# A nanobody against RNA polymerase subunit Rpo6

The target was DNA-directed RNA polymerase subunit Rpo6 from the TACK group.

Target sequence: MSEECKIELGPPHLTKFERAVIVGVRALQLSIGAPPLIDISKLPKRDALIIAREELRRGLLPITVKRRTQSGKEVLVPLDCLLKKEKEVFGEVPKLM

Starting nanobody: QVQLQESGGGLVQAGGSLRLSCAVSGILVSTSNMYWYRQAPGKQRELVAIINSGGLILYADSAKGRFTISRDNTKNTVYLQMDNLKPEDTAVYYCNALRGGTPYWGQGTQVTVSS

The predicted pose of the binder on its target:
């Protein structure tokens, strides 16, 4: 399995805007009954936002972000690729809301 | 009344395409977070795609590269273009809007993909 993770468009990290939308939608999924992807018995709180942030931090969310240039070129960037590049650039960066 | 009405489902052969529409009244799609979900028999409802009020688009990994979400603000309608359909895409597809923390759902449209 030789998949290359290259960020061809935009910064090599999740933007604050992208992060907020991803956490929000995952929290909604959890609120309507989606099973958590982590063991929540050990979390300090079991609310949907805390669970969603931890799932994002662990890279467990199967989501792809669409990014677009001014010229209209579009790329699909898997979330795990953005998180990997974010860690390479910033180390362990605190998650922002 | 917020109302969402899906249409465009049907029976299609594997490899085919369908375009789903979600006609919305009572709220503006241009200022709302709009979602497509699907539910296959015996499974939980799962996310397919999002277009948020700011125009950010996200896809479930299962849909990336094959499905395209878009909106037409003048028709107050959200679309899901589904290409290269596979039998595992068979499900009821639901349009969803989130307003003030309250989710609103359409009744769904059946998509069936035969081999």
């Amino acid at each position: 399995m030789s998949e290359e993770c290259k960020i061809e468009l935009g910064p090599p990290h999740l933007t604050k805007f992208e992060r907020a939308v991803i956490v929000g939608v995952r929290a909604l999924q959890l609120s309507i009954g989606a099973p958590p992807l982590i063991d929540i018995s050990k979390l300090p709180k079991r609310d949907a936002l805390i669970i969603a942030r931890e799932e994002l931090r662990r890279g467990l969310l199967p989501i792809t972000v669409k990014r677009r240039t001014q010229s209209g070129k579009e790329v699909l960037v898997p979330l795990d690729c953005l998180l990997k590049k974010e860690k390479e650039v910033f180390g362990e960066v605190p998650k922002l809301m | 009344q917020v109302q969402l009405q899906e249409s465009g489902g049907g029976l299609v052969q594997a490899g085919g395409s369908l375009r789903l529409s979600c006609a919305v009244s009572g709220i503006l799609v241009s200022t709302s977070n709009m979602y497509w979900y699907r539910q296959a028999p015996g499974k939980q409802r799962e996310l397919v795609a999002i277009i948020n009020s700011g125009g950010l688009i996200l896809y479930a990994d299962s849909a990336k590269g094959r499905f395209t979400i878009s909106r037409d603000n003048t028709k107050n309608t959200v679309y899901l273009q589904m290409d290269n359909l596979k039998p595992e895409d068979t499900a009821v597809y639901y349009c969803n809007a989130l307003r003030g923390g309250t989710p609103y759902w359409g009744q769904g449209t059946q998509v069936t993909v035969s081999s």

All structures here were modelled, and every effect on binding is a prediction rather than a measurement.

## The CDRs against the target helix

Provided N52H was present (numbering sequentially along each chain), the binder's hold on Rpo6 was predicted to tighten greatly. In CDR2, N52 had only grazed F17 and V21 on the target helix, whereas histidine settled against both. Its flat ring probably covered this hydrophobic patch better than the small amide. This candidate became the current lead.

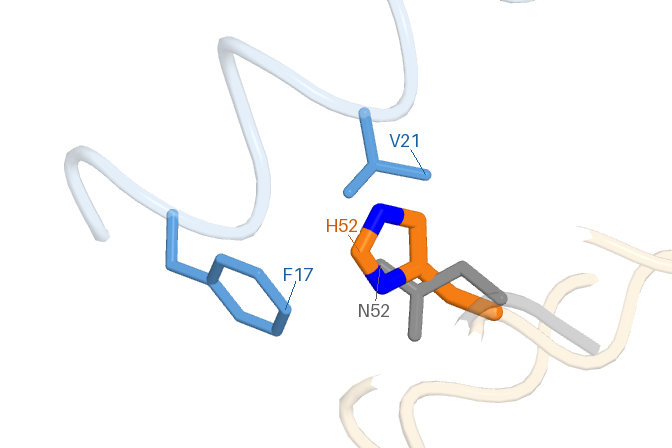
N52H beside target F17 and V21, with the old side chain gray, the new one orange and target residues blue. The close-ups each come from a single predicted structure, whose polar contacts are dashed; some don't hold up in repeat predictions, and the text doesn't count them.

The model suggested that H52N+P103Y left affinity far lower than before. The pair removed the ring lying against target F17 and V21 and replaced a CDR3 proline that had no consistent partner. No reliable binding mode emerged. Undoing the histidine was the likely cost, although the tyrosine may have added to it.

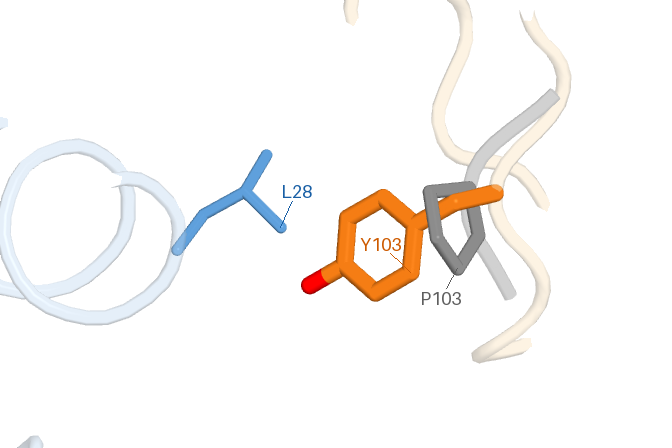
P103Y near target L28, with the variant superposed on the earlier design's pose.

The N33D+L98H variant looked, in the model, like a better binder than the current lead. CDR3 residue L98 had no stable contact in that lead, but H98 rested against target L28. Position 33 in CDR1 had no regular partner before or after. The histidine offered the more visible explanation, though neither mutation was tested alone. Both were carried forward with N52H.

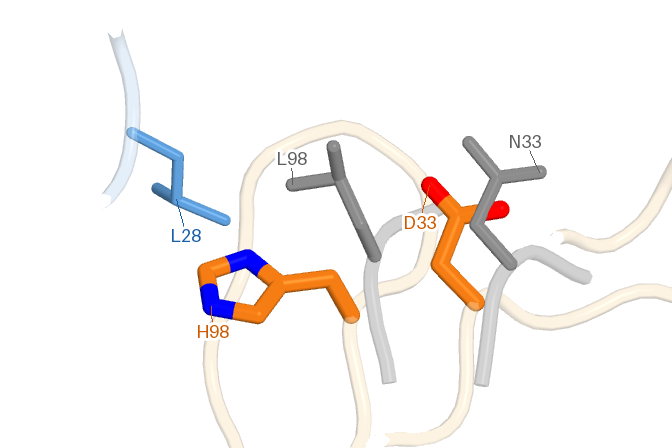
L98H and N33D, shown with target L28.

## The CDR2 strand and its neighbours

Relative to the current lead, L56Y+Y59L seemed to strongly disfavor the modelled complex. In CDR2, L56 had nestled against target F17, E18 and V21, while Y59 made a backbone hydrogen bond to target T64 and lay against K66 and L76. The candidate could not be placed with confidence, so crowding at 56 and lost aromatic surface at 59 remained guesses.

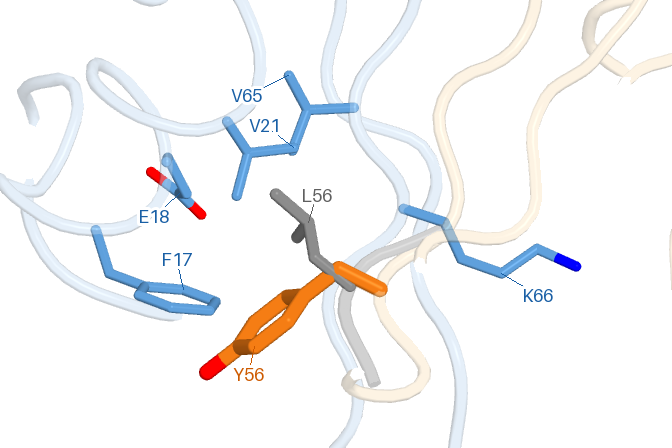
L56Y among target F17, E18, V21, V65 and K66.

Predicted affinity following I57W turned out lower. Binder I57 had paired backbone to backbone with K66 on the target strand and also leaned against that residue. Tryptophan kept both interactions and reached target R68 too, so the contacts did not explain the loss. Isoleucine is β-branched and favors an extended backbone, which may have suited this pairing better.

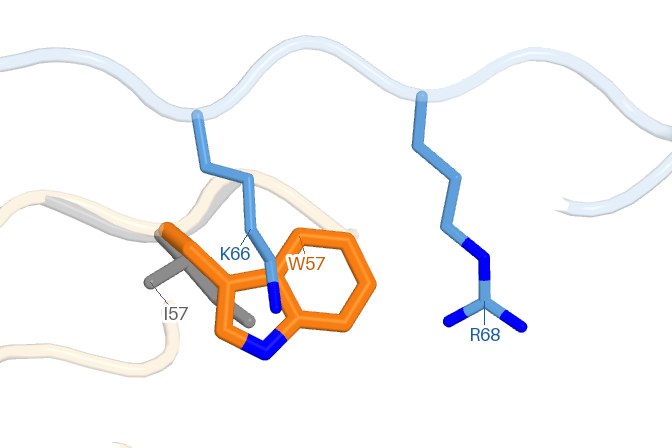
I57W beside target K66 and R68.

With H52V+L56N present, the binder's hold was expected to loosen greatly. Both original side chains had covered target F17 and V21, and without them the model found no convincing placement. Valine is shorter than histidine and asparagine much more polar than leucine, so together they plausibly left that patch poorly covered.

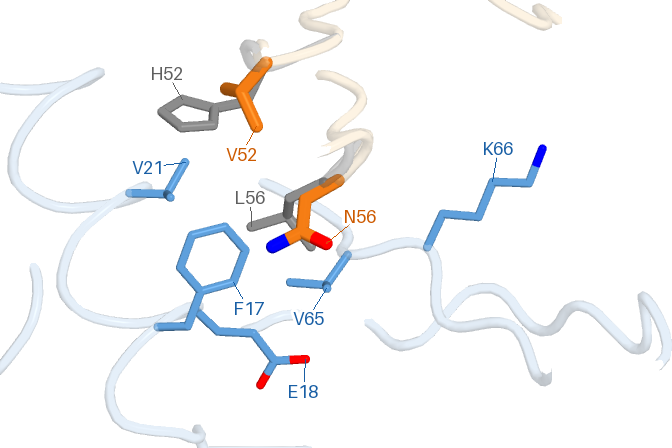
L56N and H52V overlaid on the earlier design's pose, near target F17, E18 and V21.

The model suggested that G54L+I57L left affinity much lower. In CDR2, G54 had just brushed target F17, and leucine made fuller contact there, while L57 preserved the backbone bond and packing with target K66. Nothing in those contacts accounted for the drop. Losing glycine's backbone freedom or isoleucine's β-branch might have mattered.

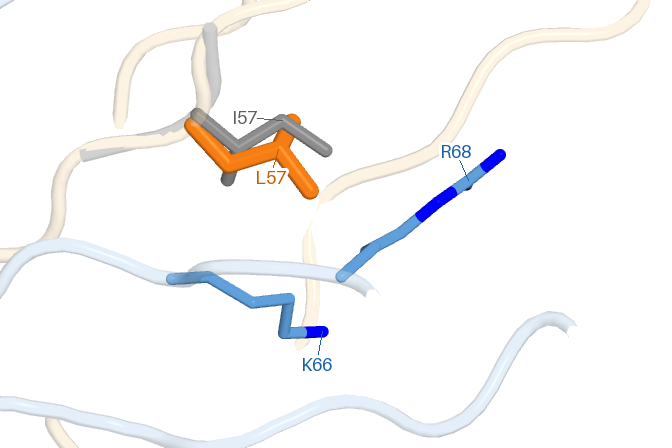
I57L beside target K66 and R68.

The Y35E+I57A variant looked like a far worse binder in the prediction. Y35 in CDR1 had rested on target L28, whereas glutamate only skimmed V25, a hydrophobic neighbour ill suited to a charge. A57 still paired with target K66, but binder D61 lost its hydrogen bond to the backbone of target I63. Either mutation could have contributed.

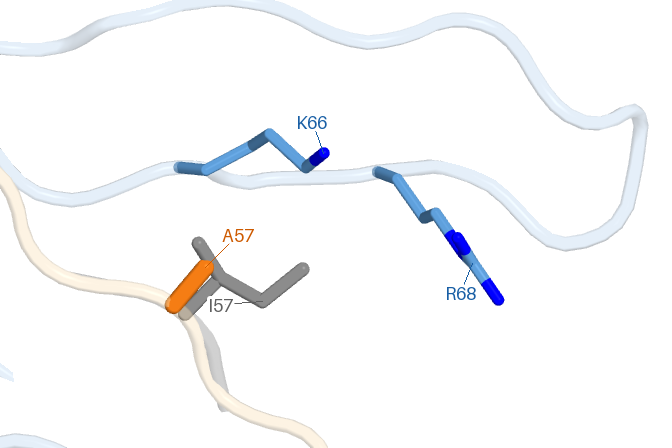
I57A with target K66 and R68.

## Where the target helix meets the strand

Relative to the current lead, L58F was predicted to strongly disfavor complex formation. L58 in CDR2 had bridged I22 on the target helix and I63 and V65 on the strand. Phenylalanine gave no trustworthy pose. Since it is also hydrophobic, the likely problem was fitting a broad, rigid ring into a space suited to leucine.

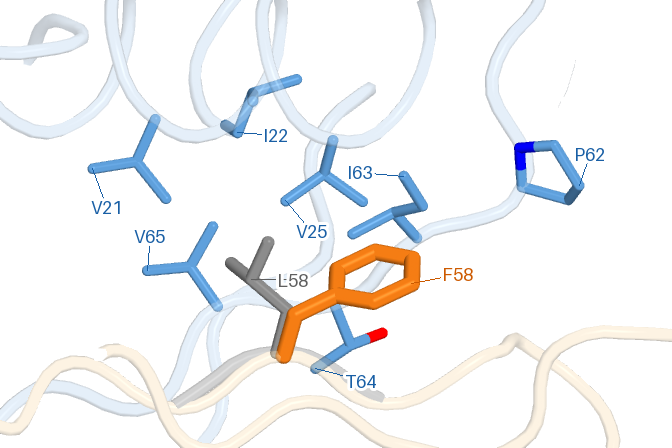
L58F superposed on the earlier design's pose, among target residues including I22, I63 and V65.

Computed affinity following H52N+P103F turned out far lower. The restored asparagine lost target F17 and scarcely reached V21, while F103 in CDR3 gained only a glancing contact with target L28. The binder shifted, and its L56 also came away from F17. This fitted the idea that H52 helped seat CDR2, though F103 could have shared in the shift.

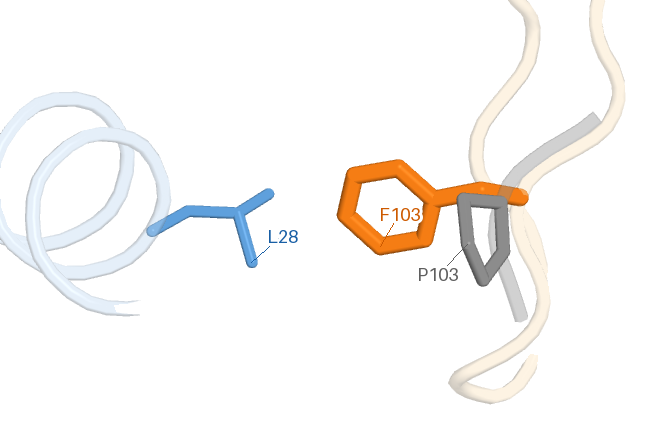
P103F near target L28.

With I57F in place, the binder's hold was predicted to loosen. Like tryptophan, phenylalanine retained the backbone bond and packing with target K66 and added contact with R68. The extra aromatic surface again brought no net benefit, consistent with a preference for β-branching here.

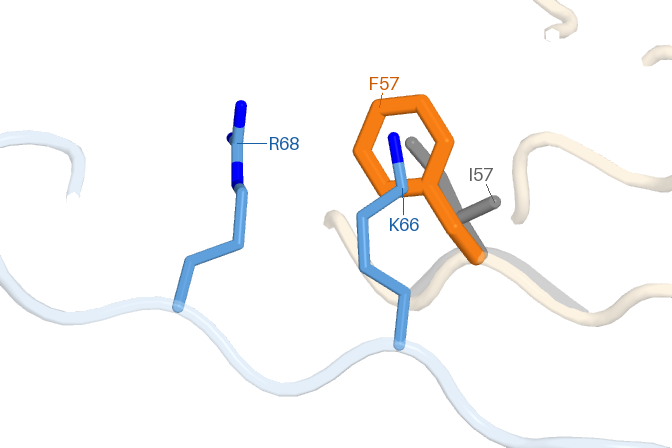
I57F beside target K66 and R68.

The model suggested that G54A+L58F left affinity far below that of the current lead. The nanobody adopted a different pose, with A54 against target L96 and F58 against target V89, near the C-terminus. Position 58 had thus abandoned I22, I63 and V65. L58F had already fared badly alone, so it may have been enough to displace the binder.

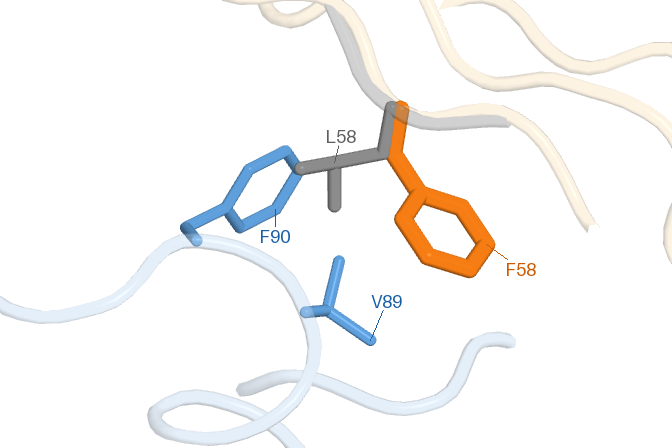
L58F near target V89 and F90, with the old binder superposed on the new pose.

The L56K variant looked like a much weaker binder in the model. Lysine might in principle have paired with target E18, but the original leucine had also lain against F17 and V21, and the candidate found no dependable pose. The cost of placing a charge against those nonpolar side chains probably outweighed any attraction.

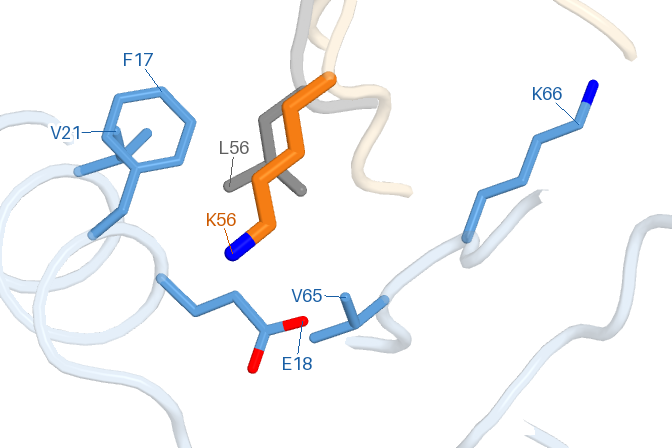
L56K overlaid on the earlier design's pose, near target F17, E18 and V21.

## The binder's interface tyrosines and leucines

Relative to the current lead, I57R+Y59F seemed to disfavor the computed complex. R57 kept the backbone pairing and formed a salt bridge with target E74, but it also sat near the positive charges of target K66 and R68. F59 stayed bonded to target T64 and against K66, yet lost L76. Repulsion, reduced packing or the missing β-branch may have offset the salt bridge.

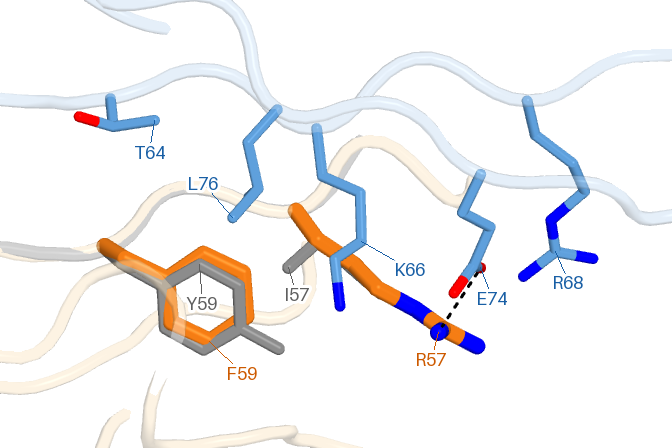
I57R and Y59F with target T64, K66, R68, E74 and L76.

Predicted affinity following Y35R+Y59R turned out much lower. The tyrosines had met target L28 on the helix and K66 and L76 on the strand, respectively, and the double arginine candidate had no well-defined placement. Flexible, positive side chains were presumably poor partners for leucines and a lysine, though their separate effects were unknown.

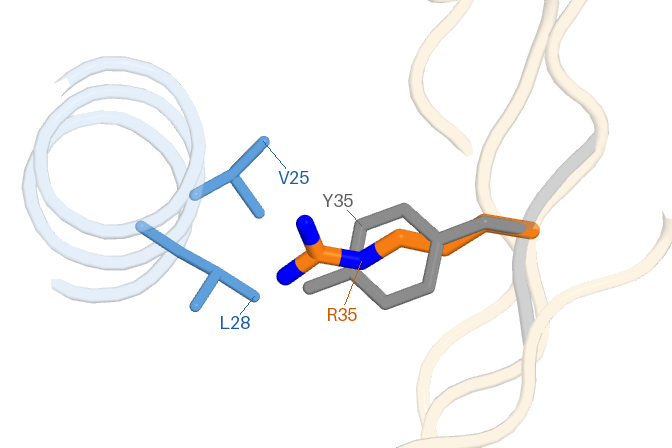
Y35R superposed on the earlier design's pose, near target V25 and L28.

Provided Y35H+Y59D was present, the binder's hold was expected to slacken sharply. H35 gave up target L28 and only grazed V25. D59 retained the backbone bond to target T64 but lost K66 and L76, and binder framework residue K64 no longer lay against T64. Backbone pairing apparently could not make up for the missing side-chain packing.

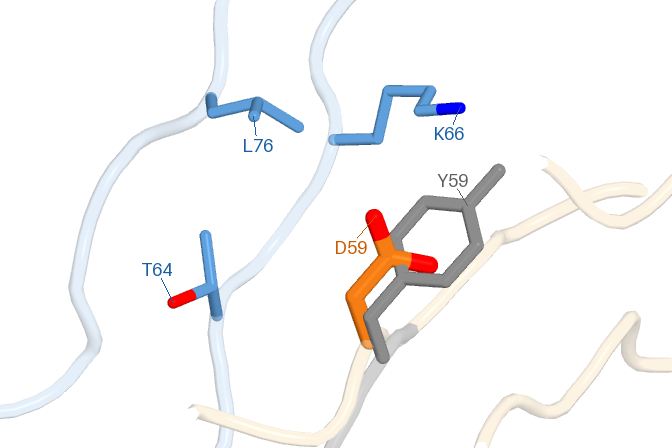
Y59D with target T64, K66 and L76.

The model suggested that L56F left affinity far lower than before. Phenylalanine kept the leucine's contacts with target F17, E18 and V21 and added V65, so lost contacts were not the explanation. The ring may have fitted only with some strain.

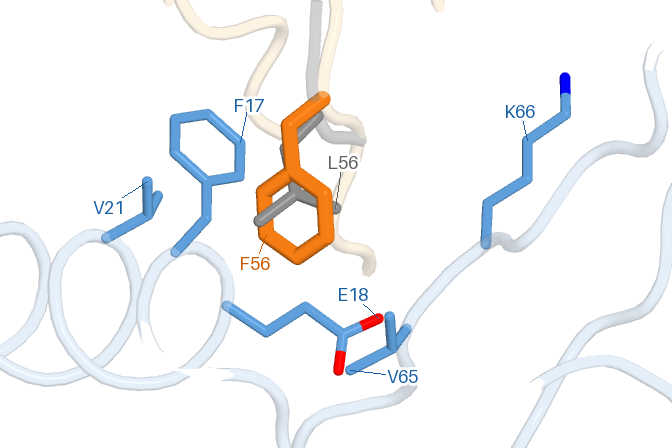
L56F among target F17, E18, V21, V65 and K66.

The L58Y variant looked, by prediction, like a far worse binder than the current lead. As with L58F, no credible pose remained once the leucine between target I22, I63 and V65 became aromatic. Bulk was the likely shared problem, and tyrosine also brought a hydroxyl to a nonpolar site.

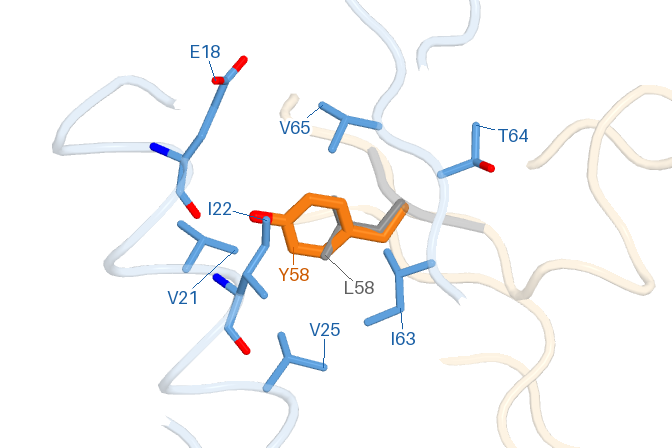
L58Y overlaid on the earlier design's pose, among target residues including I22, I63 and V65.

## The whole interface

The best design carried N33D+N52H+L98H. It was predicted to bind far better than the starting nanobody, with moderate confidence in the modelled interface.

Final sequence: QVQLQESGGGLVQAGGSLRLSCAVSGILVSTSDMYWYRQAPGKQRELVAIIHSGGLILYADSAKGRFTISRDNTKNTVYLQMDNLKPEDTAVYYCNAHRGGTPYWGQGTQVTVSS

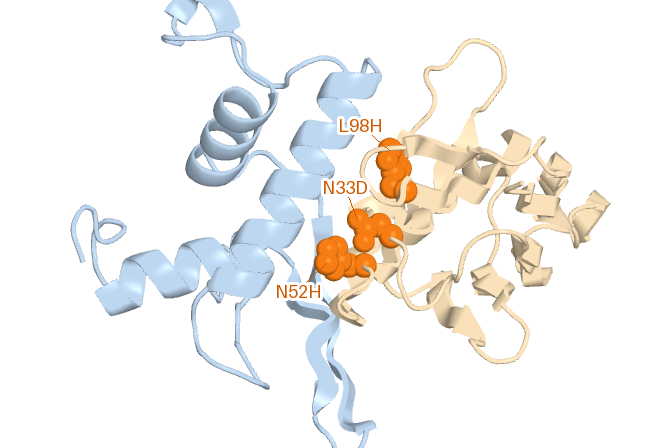
The final complex, with the target pale blue, the binder pale orange and the side chains changed by N33D+N52H+L98H as orange spheres.

The predictions favored a binder whose CDR2 spanned the helix and strand of Rpo6. Histidine at 52 and leucine at 56 covered target F17 and V21, while leucine at 58 fitted against I22, I63 and V65. Binder I57, Y59 and D61 made backbone bonds to target K66, T64 and P62, with β-branched isoleucine preferred at 57. Binder Y35 and H98 covered target L28, although H98 was only introduced alongside D33, and both tyrosines were only replaced in double mutants.

The predictions argued against aromatic rings at 56, 57 or 58, lysine at 56 and a return to asparagine at 52. Less directly, they discouraged replacing G54 or putting charges at 35 and 59. Along this CDR2 strand, they favored closely fitting aliphatic side chains at 56 to 58, even when a larger residue reached more of the target.